Client: The target is a DUF4177 domain-containing protein from Actinomycetes: MGFLNDAKSDMLKDEAAKAYEKGRKVFTPFLNMPATQRNASSSIDAWAEMIEAVEAEGWTLAEWSVGLDAKGKPQAYPLFRRN

The starting antibody Fv, numbered sequentially along each chain, is: VH: EVQLVESGGGLVQPGGSLRLSCAASGFTLGKRTMNWVRQAPGKGLEWVGEIIFRPSGPTTHYAESVKGRFTISRDDSKNSLYLQMNSLKTEDTAVYYCARLNALAPGVDDPELNSGPWGQGTTVTVSS VL: DIVMTQTPLSLSVTPGQPASISCKSSQSVVNRFGDIELNWVLQKPGQSPQRLIYEVSNRASGVPDRFSGSGSGTDFTLKISRVEAEDVGVYYCMQDRSLTTFGQGTKLEIK

Modelled complex:
Amino acid sequence: MGFLNDAKSDMLKDEAAKAYEKGRKVFTPFLNMPATQRNASSSIDAWAEMIEAVEAEGWTLAEWSVGLDAKGKPQAYPLFRRN
Amino acid sequence: EVQLVESGGGLVQPGGSLRLSCAASGFTLGKRTMNWVRQAPGKGLEWVGEIIFRPSGPTTHYAESVKGRFTISRDDSKNSLYLQMNSLKTEDTAVYYCARLNALAPGVDDPELNSGPWGQGTTVTVSS
Amino acid sequence: DIVMTQTPLSLSVTPGQPASISCKSSQSVVNRFGDIELNWVLQKPGQSPQRLIYEVSNRASGVPDRFSGSGSGTDFTLKISRVEAEDVGVYYCMQDRSLTTFGQGTKLEIK
Repeated sequence: MGFLNDAKSDMLKDEAAKAYEKGRKVFTPFLNMPATQRNASSSIDAWAEMIEAVEAEGWTLAEWSVGLDAKGKPQAYPLFRRN
Repeated sequence: EVQLVESGGGLVQPGGSLRLSCAASGFTLGKRTMNWVRQAPGKGLEWVGEIIFRPSGPTTHYAESVKGRFTISRDDSKNSLYLQMNSLKTEDTAVYYCARLNALAPGVDDPELNSGPWGQGTTVTVSS
Repeated sequence: DIVMTQTPLSLSVTPGQPASISCKSSQSVVNRFGDIELNWVLQKPGQSPQRLIYEVSNRASGVPDRFSGSGSGTDFTLKISRVEAEDVGVYYCMQDRSLTTFGQGTKLEIK
């Protein structure tokens, strides 16, 4: 749990930091449903951790959109704006 | 004018320590990712490590050849970057450069940082 | 680590003739925004390295337009349309997508 989530959060956190330093005004990561996620009524902790990781790097979540992949699994398209 | 000036090089015996400095002017060093790069005599460029700007706090990364022996730090009050080198080996003999290697994003106009400044280098010789 | 492989490692060029240097990366150097994080650095004899080209094809300030960069994916090329005596030095490709790594360098000489 923690190792897998930490690895994904670290990668996204690094990308957010790099985008911030490069002077980007928006950051638009793509989030897949975690392979270990079960019921739709459950919290998606991996998504929450990723949002928190991005916001720690000078971003604020501004828009949130959800879609499905080819297998019907949820995908998220957050838009972050530079603080 | 953006400028980087290294200092602190010299002759040191194997197993010794040395601290290199890099003074920056023309930009705020603490708000930028900075790199150390070295060049052994007659050899090519070798990346040593980086200190990454992050709003959450800086992080450092190192080449495998120096990991555990070298530490990058900075002092924002002096606008300076440092390389602490411990347990030095003869293969660490090189000219050491501090450099801004990363480009800014399209539409961000800072021509001085886009030039990718490098210092003049400081020479470290590890020899008995 | 992303390995950067340059060819040739040495060039001898008659003044006024073109030169071309190849750089291949072991992995993609493209970031999330589609930027290709591939750069070229020149070290003239007795001098510190200097940025030549950033993000494949953008010339750094003061770099003459006879220098051009191109490429995509993992294959990149630096070209000098007409080599001049002042172009002598060692040319390095480098990536900053994941840590930083340099190619081996290509020494350009005038013959």

Consultant: Every structure and binding outcome here is a prediction from a modelled interface, not a measurement.

Client: What would you expect heavy-chain Phe53Leu to do to binding strength, if anything?

Consultant: It is predicted to weaken it, so the start remains the running best. Neither version of this CDR-H2 position gives a reliable placement on the target, so contacts cannot explain the drop.

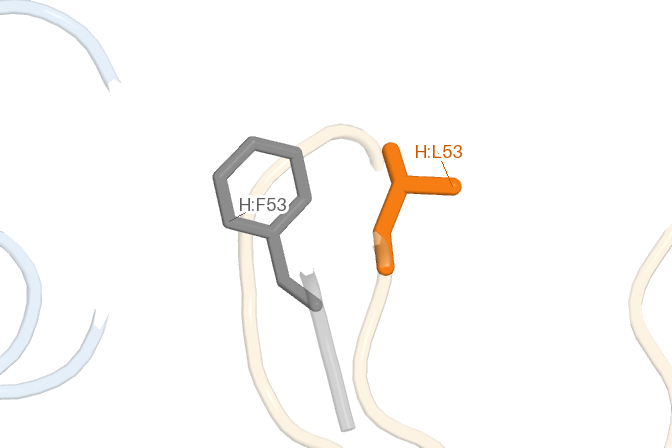
Heavy-chain Phe53Leu is shown with the old binder laid onto the new pose, old side chain gray and new orange, with no target residue (otherwise blue) near enough to draw. Throughout, dashed lines are the polar contacts of just the one model drawn; the text goes by what most predictions agree on, which may be fewer bonds.

Client: What does heavy-chain Ala103Tyr do to affinity?

Consultant: Nothing meaningful; predicted affinity holds steady, and alanine stays. The complex remains uncertain with either a methyl group or an aromatic ring at this CDR-H3 position.

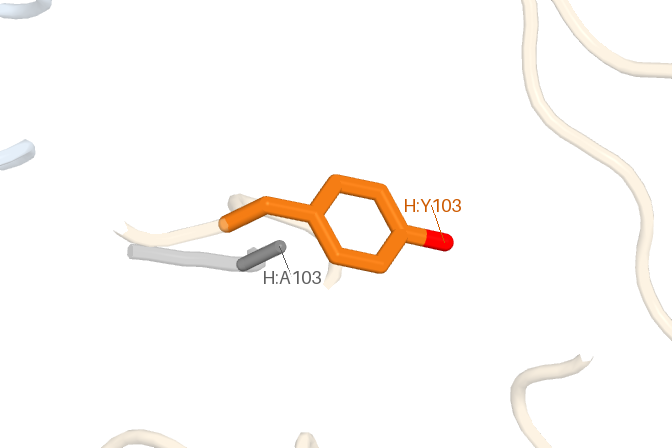
Heavy-chain Ala103Tyr is shown with no target residue close enough to draw.

Client: Does heavy-chain Pro55Ile leave binding unchanged?

Consultant: No, predicted binding goes up, and this candidate becomes the running best. The antibody now has a credible placement, with Ile55 in CDR-H2 resting against target Tyr20 and Glu57 and hydrogen bonding through its backbone to that glutamate. Proline lacks a backbone NH and restricts loop shape, so isoleucine plausibly supplies a donor as well as a nonpolar surface.

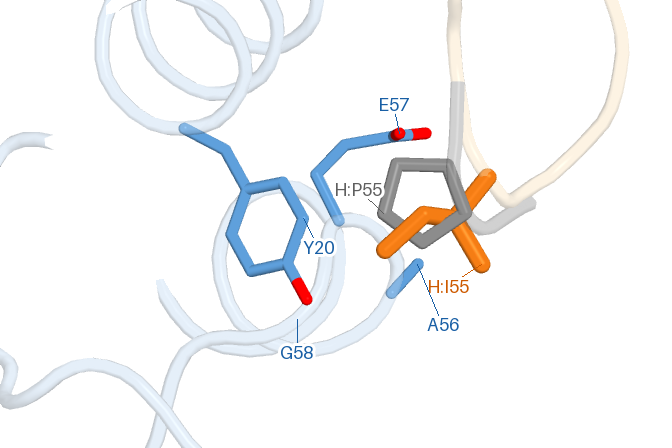
Heavy-chain Pro55Ile is shown with target Tyr20, Ala56, Glu57 and Gly58.

Client: Imagine a candidate differing from the running best only by heavy-chain Glu50Tyr. How would its affinity compare?

Consultant: Its predicted affinity is lower, so glutamate stays. Neither residue at this CDR-H2 position contacts the target consistently here. However, heavy-chain Arg54 loses its salt bridge to target Asp10, and heavy-chain Ser56 its hydrogen bond to target Lys13. The bulky ring may displace the loop.

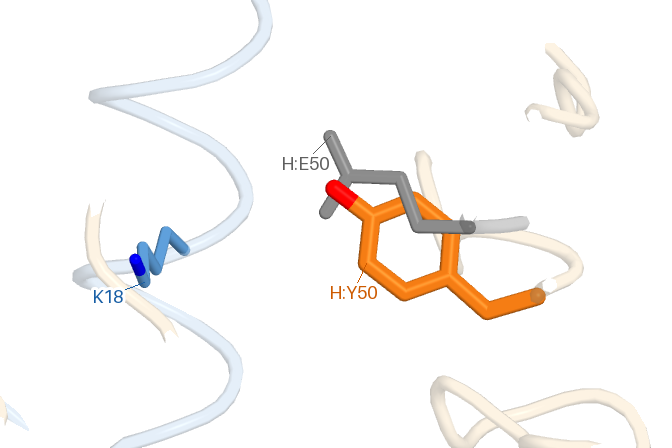
Heavy-chain Glu50Tyr is shown with target Lys18.

Client: What would you expect from heavy-chain Thr33Lys?

Consultant: Much weaker predicted binding, so it is set aside. Thr33 in CDR-H1 hydrogen bonds to target Glu21 through both backbone and side chain, whereas with lysine the complex has no dependable arrangement. Although lysine complements the glutamate's charge, the short hydroxyl side chain seems to fit the geometry better.

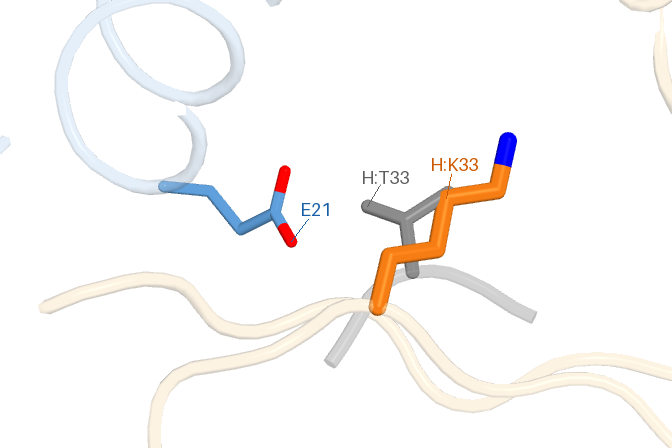
Heavy-chain Thr33Lys is shown with target Glu21.

Client: What does heavy-chain Ile52Met do to affinity?

Consultant: Computed affinity holds steady, and isoleucine stays. Ile52 in CDR-H2 only grazes target Asp14, while the longer methionine lies against Asp14 and Lys18. Meanwhile, heavy-chain Arg54 switches its salt bridge from target Asp10 to Glu57, heavy-chain Ser56 loses its hydrogen bond to target Lys13, and heavy-chain Arg100 loses its salt bridge to target Glu21. Gains and losses appear to cancel.

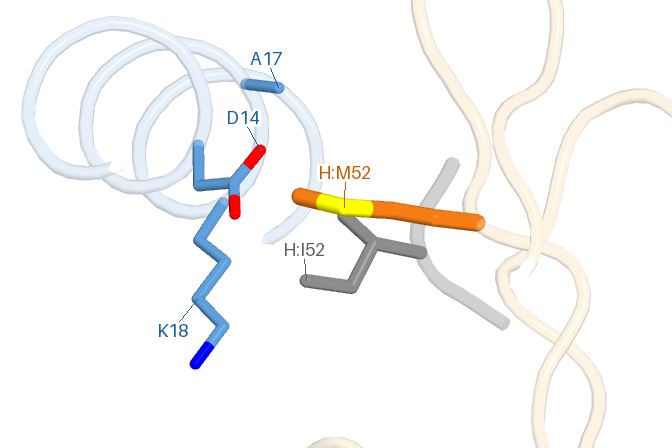
Heavy-chain Ile52Met is shown with target Asp14, Ala17 and Lys18.

Client: Does light-chain Arg32Met leave binding unchanged?

Consultant: Yes, predicted binding is about the same, so arginine stays. Arg32 in CDR-L1 touches target Glu15 and Pro29, forming a salt bridge with the former. Methionine keeps only the proline contact, which suggests that this bridge contributes little overall.

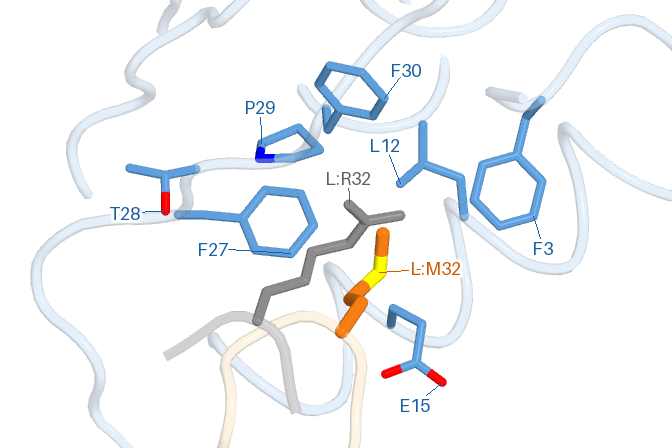
Light-chain Arg32Met is shown with target residues including Leu12, Glu15, Phe27 and Pro29.

Client: Suppose the only mutation to the running best is heavy-chain Ala105Trp. How would affinity compare?

Consultant: It is predicted to be comparable, and the mutation is not kept. Ala105 in CDR-H3 sits against target Lys22, with a hydrogen bond between their backbones. Tryptophan spreads across target Lys22, Gly23 and Arg24, but that bond disappears, as does heavy-chain Val108's contact with target Gly23. The extra surface may only repay what it displaces.

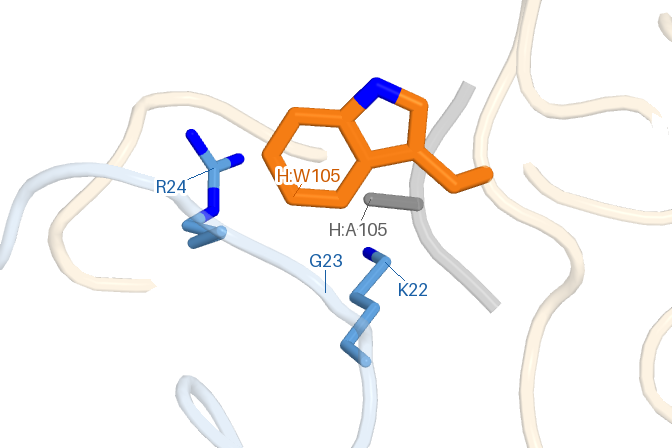
Heavy-chain Ala105Trp is shown with target Lys22, Gly23 and Arg24.

Client: What would you expect light-chain Glu55Asp to do to binding?

Consultant: Probably nothing, by the prediction, so glutamate stays. Either acid at this CDR-L2 position forms a salt bridge with target Lys22, whose flexible side chain can presumably accommodate the shorter reach.

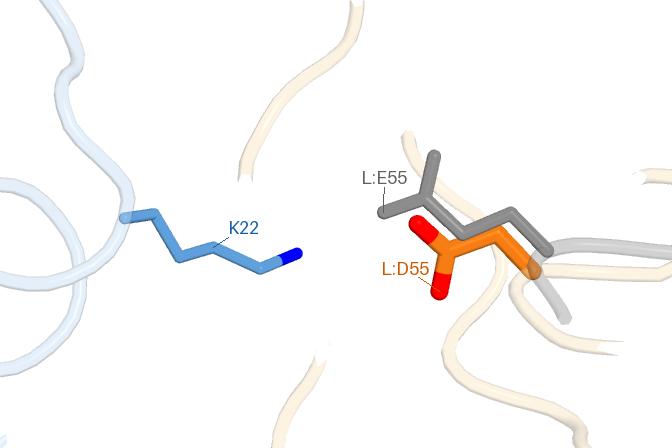
Light-chain Glu55Asp is shown with target Lys22.

Client: What does light-chain Phe33Asn do to affinity?

Consultant: It raises predicted affinity greatly, making this the running best. Phe33 in CDR-L1 leans on target Ala19, Arg24 and Phe27. Asparagine keeps the Phe27 contact and hydrogen bonds to both the backbone and side chain of target Thr28. Light-chain Glu55 also gains a salt bridge with target Arg24. The small amide seems to match this target loop's polar groups, and removing the ring may free the arginine to pair.

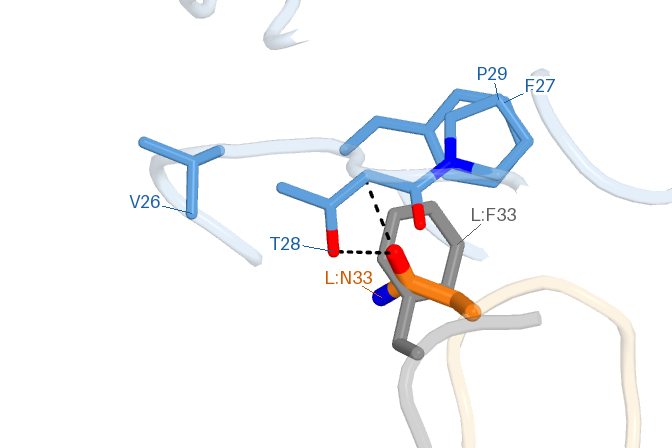
Light-chain Phe33Asn is shown with target Val26, Phe27, Thr28 and Pro29, the old binder laid onto the new pose.

Client: Does light-chain Glu37Asp leave binding unchanged?

Consultant: Yes, modelled binding is essentially unchanged, and glutamate stays. Both acids at this CDR-L1 position pair with target Lys22. Light-chain Arg97 loses its salt bridge to target Glu15, another hint that pairing with Glu15 matters little.

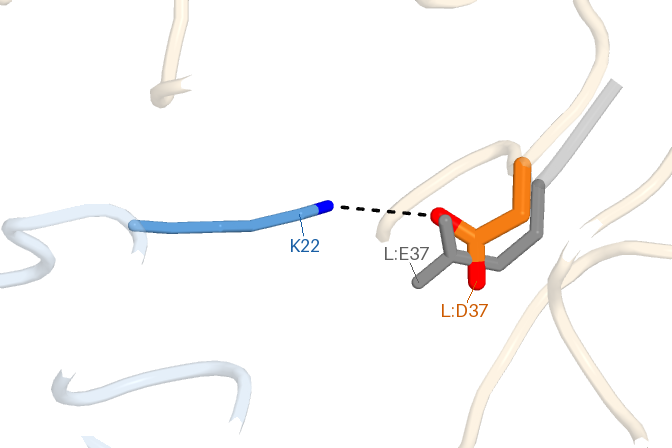
Light-chain Glu37Asp is shown with target Lys22.

Client: Picture the running best with just heavy-chain Arg54Tyr. How would its affinity compare?

Consultant: Predicted affinity is far lower, so arginine stays. Arg54 in CDR-H2 forms salt bridges with target Asp10 and Asp14 and hydrogen bonds to the Asp10 backbone. It also lies against target Lys13, Ala17 and Glu57, despite the lysine's like charge.

Tyrosine preserves that packing and touches and hydrogen bonds to Asp14, but forms no salt bridges. Heavy-chain His61 also loses its hydrogen bond to target Asp14, and new contacts from light-chain Asn31 and Arg32 to target Glu15 do not compensate. This acidic patch appears to need a positive partner.

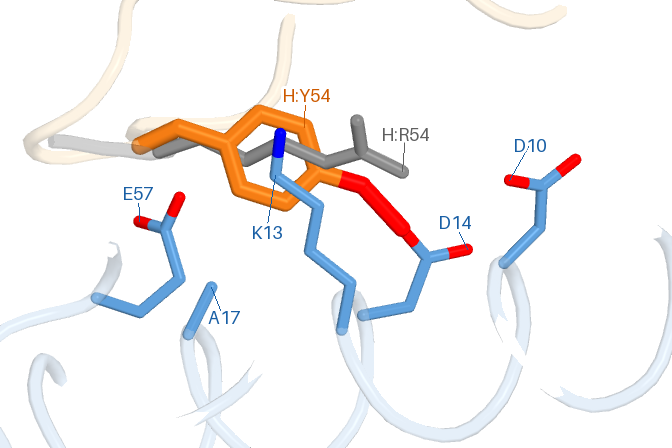
Heavy-chain Arg54Tyr is shown with target Asp10, Lys13, Asp14, Ala17 and Glu57.

Client: What effect would you expect heavy-chain Ala105Glu to have?

Consultant: It is predicted to weaken binding, so alanine stays. Glutamate retains the backbone bond to target Lys22 and alanine's current packing against Lys22 and Arg24, and adds a salt bridge to Arg24. Yet heavy-chain Leu104 and Val108 lose contact with target Lys22 and Gly23, respectively. Since tryptophan is tolerated here, size alone is an unlikely cause; accommodating the charge may disturb the packing of CDR-H3.

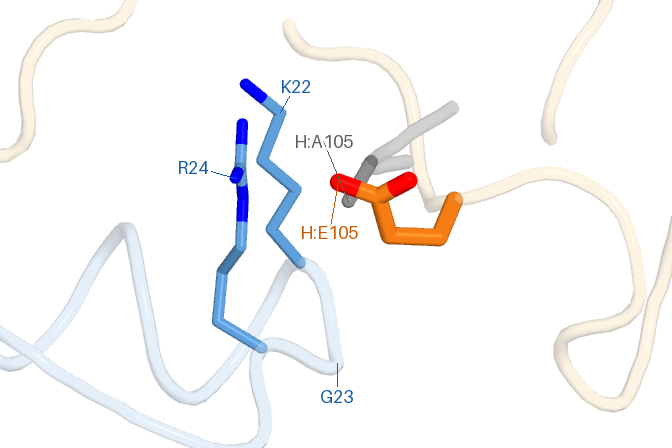
Heavy-chain Ala105Glu is shown with target Lys22, Gly23 and Arg24.

Client: What does heavy-chain Asn102Leu do to affinity?

Consultant: It raises computed affinity, and this candidate becomes the running best. Asn102 in CDR-H3 has no consistent partner on the target, while leucine nestles against target Lys18, Glu21 and Lys22. Those charged residues have hydrocarbon stems that can suit a nonpolar neighbour, and this packing apparently outweighs the lost contact between heavy-chain Arg32 and target Glu21.

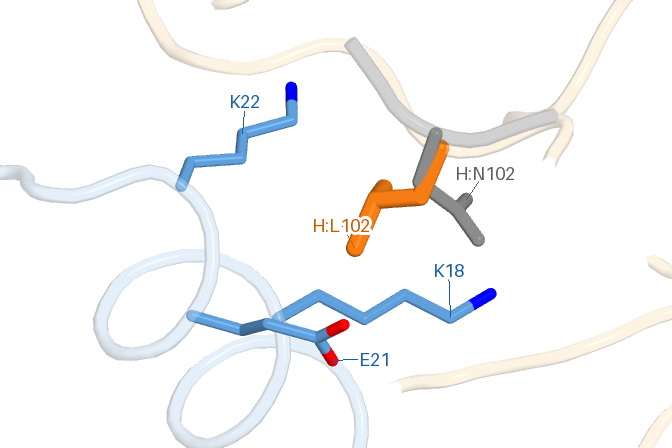
Heavy-chain Asn102Leu is shown with target Lys18, Glu21 and Lys22.

Client: On this running best, does heavy-chain Thr33Lys leave binding unchanged?

Consultant: No, predicted binding goes down, and threonine stays. Lysine keeps the backbone hydrogen bond to target Glu21 but loses the side-chain one. It now touches target Lys18, which loses its salt bridge with heavy-chain Glu50 and its packing with heavy-chain Ile52. Heavy-chain Arg54 gains packing against target Asp14, and light-chain Asp96 a backbone hydrogen bond to target Lys18, without making up the difference. Losing the threonine hydroxyl could contribute to the drop in both backgrounds.

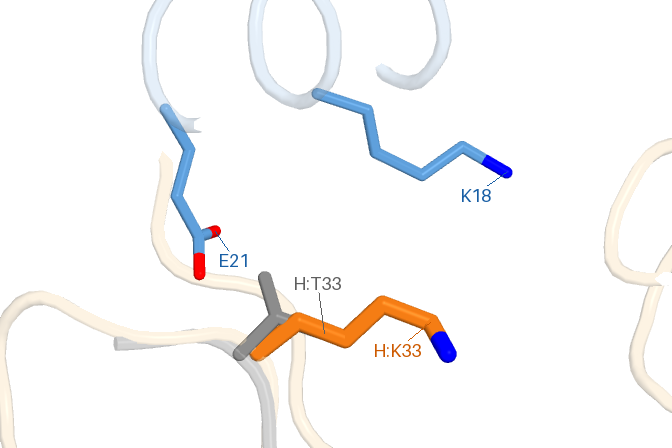
Heavy-chain Thr33Lys is shown with target Lys18 and Glu21.

Client: Imagine changing the running best only by heavy-chain Leu104Val. How would affinity compare?

Consultant: Expected affinity is roughly unchanged, so leucine stays. Both side chains reach target Lys22 from CDR-H3. Heavy-chain Val108 gains contact with that lysine while heavy-chain Ala105 loses its packing against target Lys22 and Arg24, which looks like an even exchange within the loop.

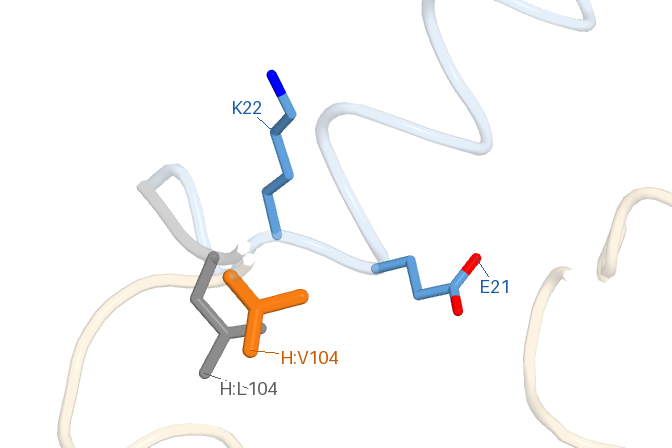
Heavy-chain Leu104Val is shown with target Glu21 and Lys22.

Client: Which candidate is best overall?

Consultant: The one carrying heavy-chain Pro55Ile/Asn102Leu and light-chain Phe33Asn. It is predicted to bind far better than the start, with moderate confidence in its modelled interface.

Its sequence is: VH: EVQLVESGGGLVQPGGSLRLSCAASGFTLGKRTMNWVRQAPGKGLEWVGEIIFRISGPTTHYAESVKGRFTISRDDSKNSLYLQMNSLKTEDTAVYYCARLLALAPGVDDPELNSGPWGQGTTVTVSS VL: DIVMTQTPLSLSVTPGQPASISCKSSQSVVNRNGDIELNWVLQKPGQSPQRLIYEVSNRASGVPDRFSGSGSGTDFTLKISRVEAEDVGVYYCMQDRSLTTFGQGTKLEIK

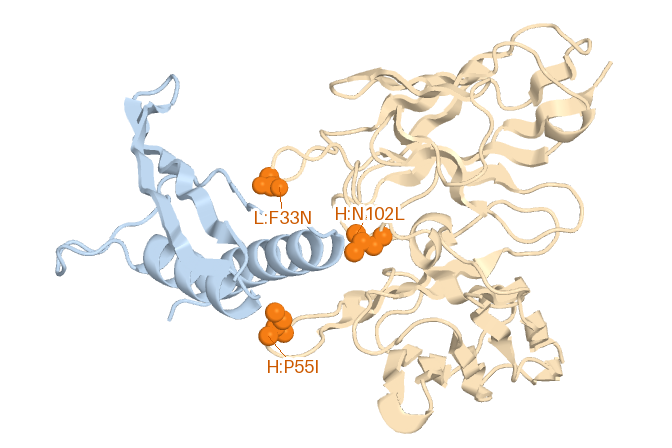
The whole final complex is shown with the target pale blue, the binder pale orange and the side chains that differ from the start as orange spheres.

Client: What does this target want from a binder?

Consultant: The predictions favor nonpolar side chains at heavy-chain 55, against target Tyr20 and Glu57, and at heavy-chain 102, against target Lys18, Glu21 and Lys22. They favor a small amide at light-chain 33 for target Thr28, a short hydroxyl at heavy-chain 33 for target Glu21, and arginine at heavy-chain 54 for target Asp10 and Asp14.

Acidic residues complete the modelled interface. Heavy-chain Glu50 pairs with target Lys18, while light-chain Asp35, Glu37 and Glu55 meet the basic patch of target Lys22 and Arg24. Either acid serves at light-chain 37 or 55, and heavy-chain 52 and 104 tolerate the similar nonpolar replacements tried.

On the heavy chain, the predictions argue against proline at 55, tyrosine at 50 or 54, lysine at 33, glutamate at 105 and, without a structural explanation, leucine at 53. Extra bulk or a new salt bridge is not enough by itself, so judge each new contact alongside what its neighbours lose.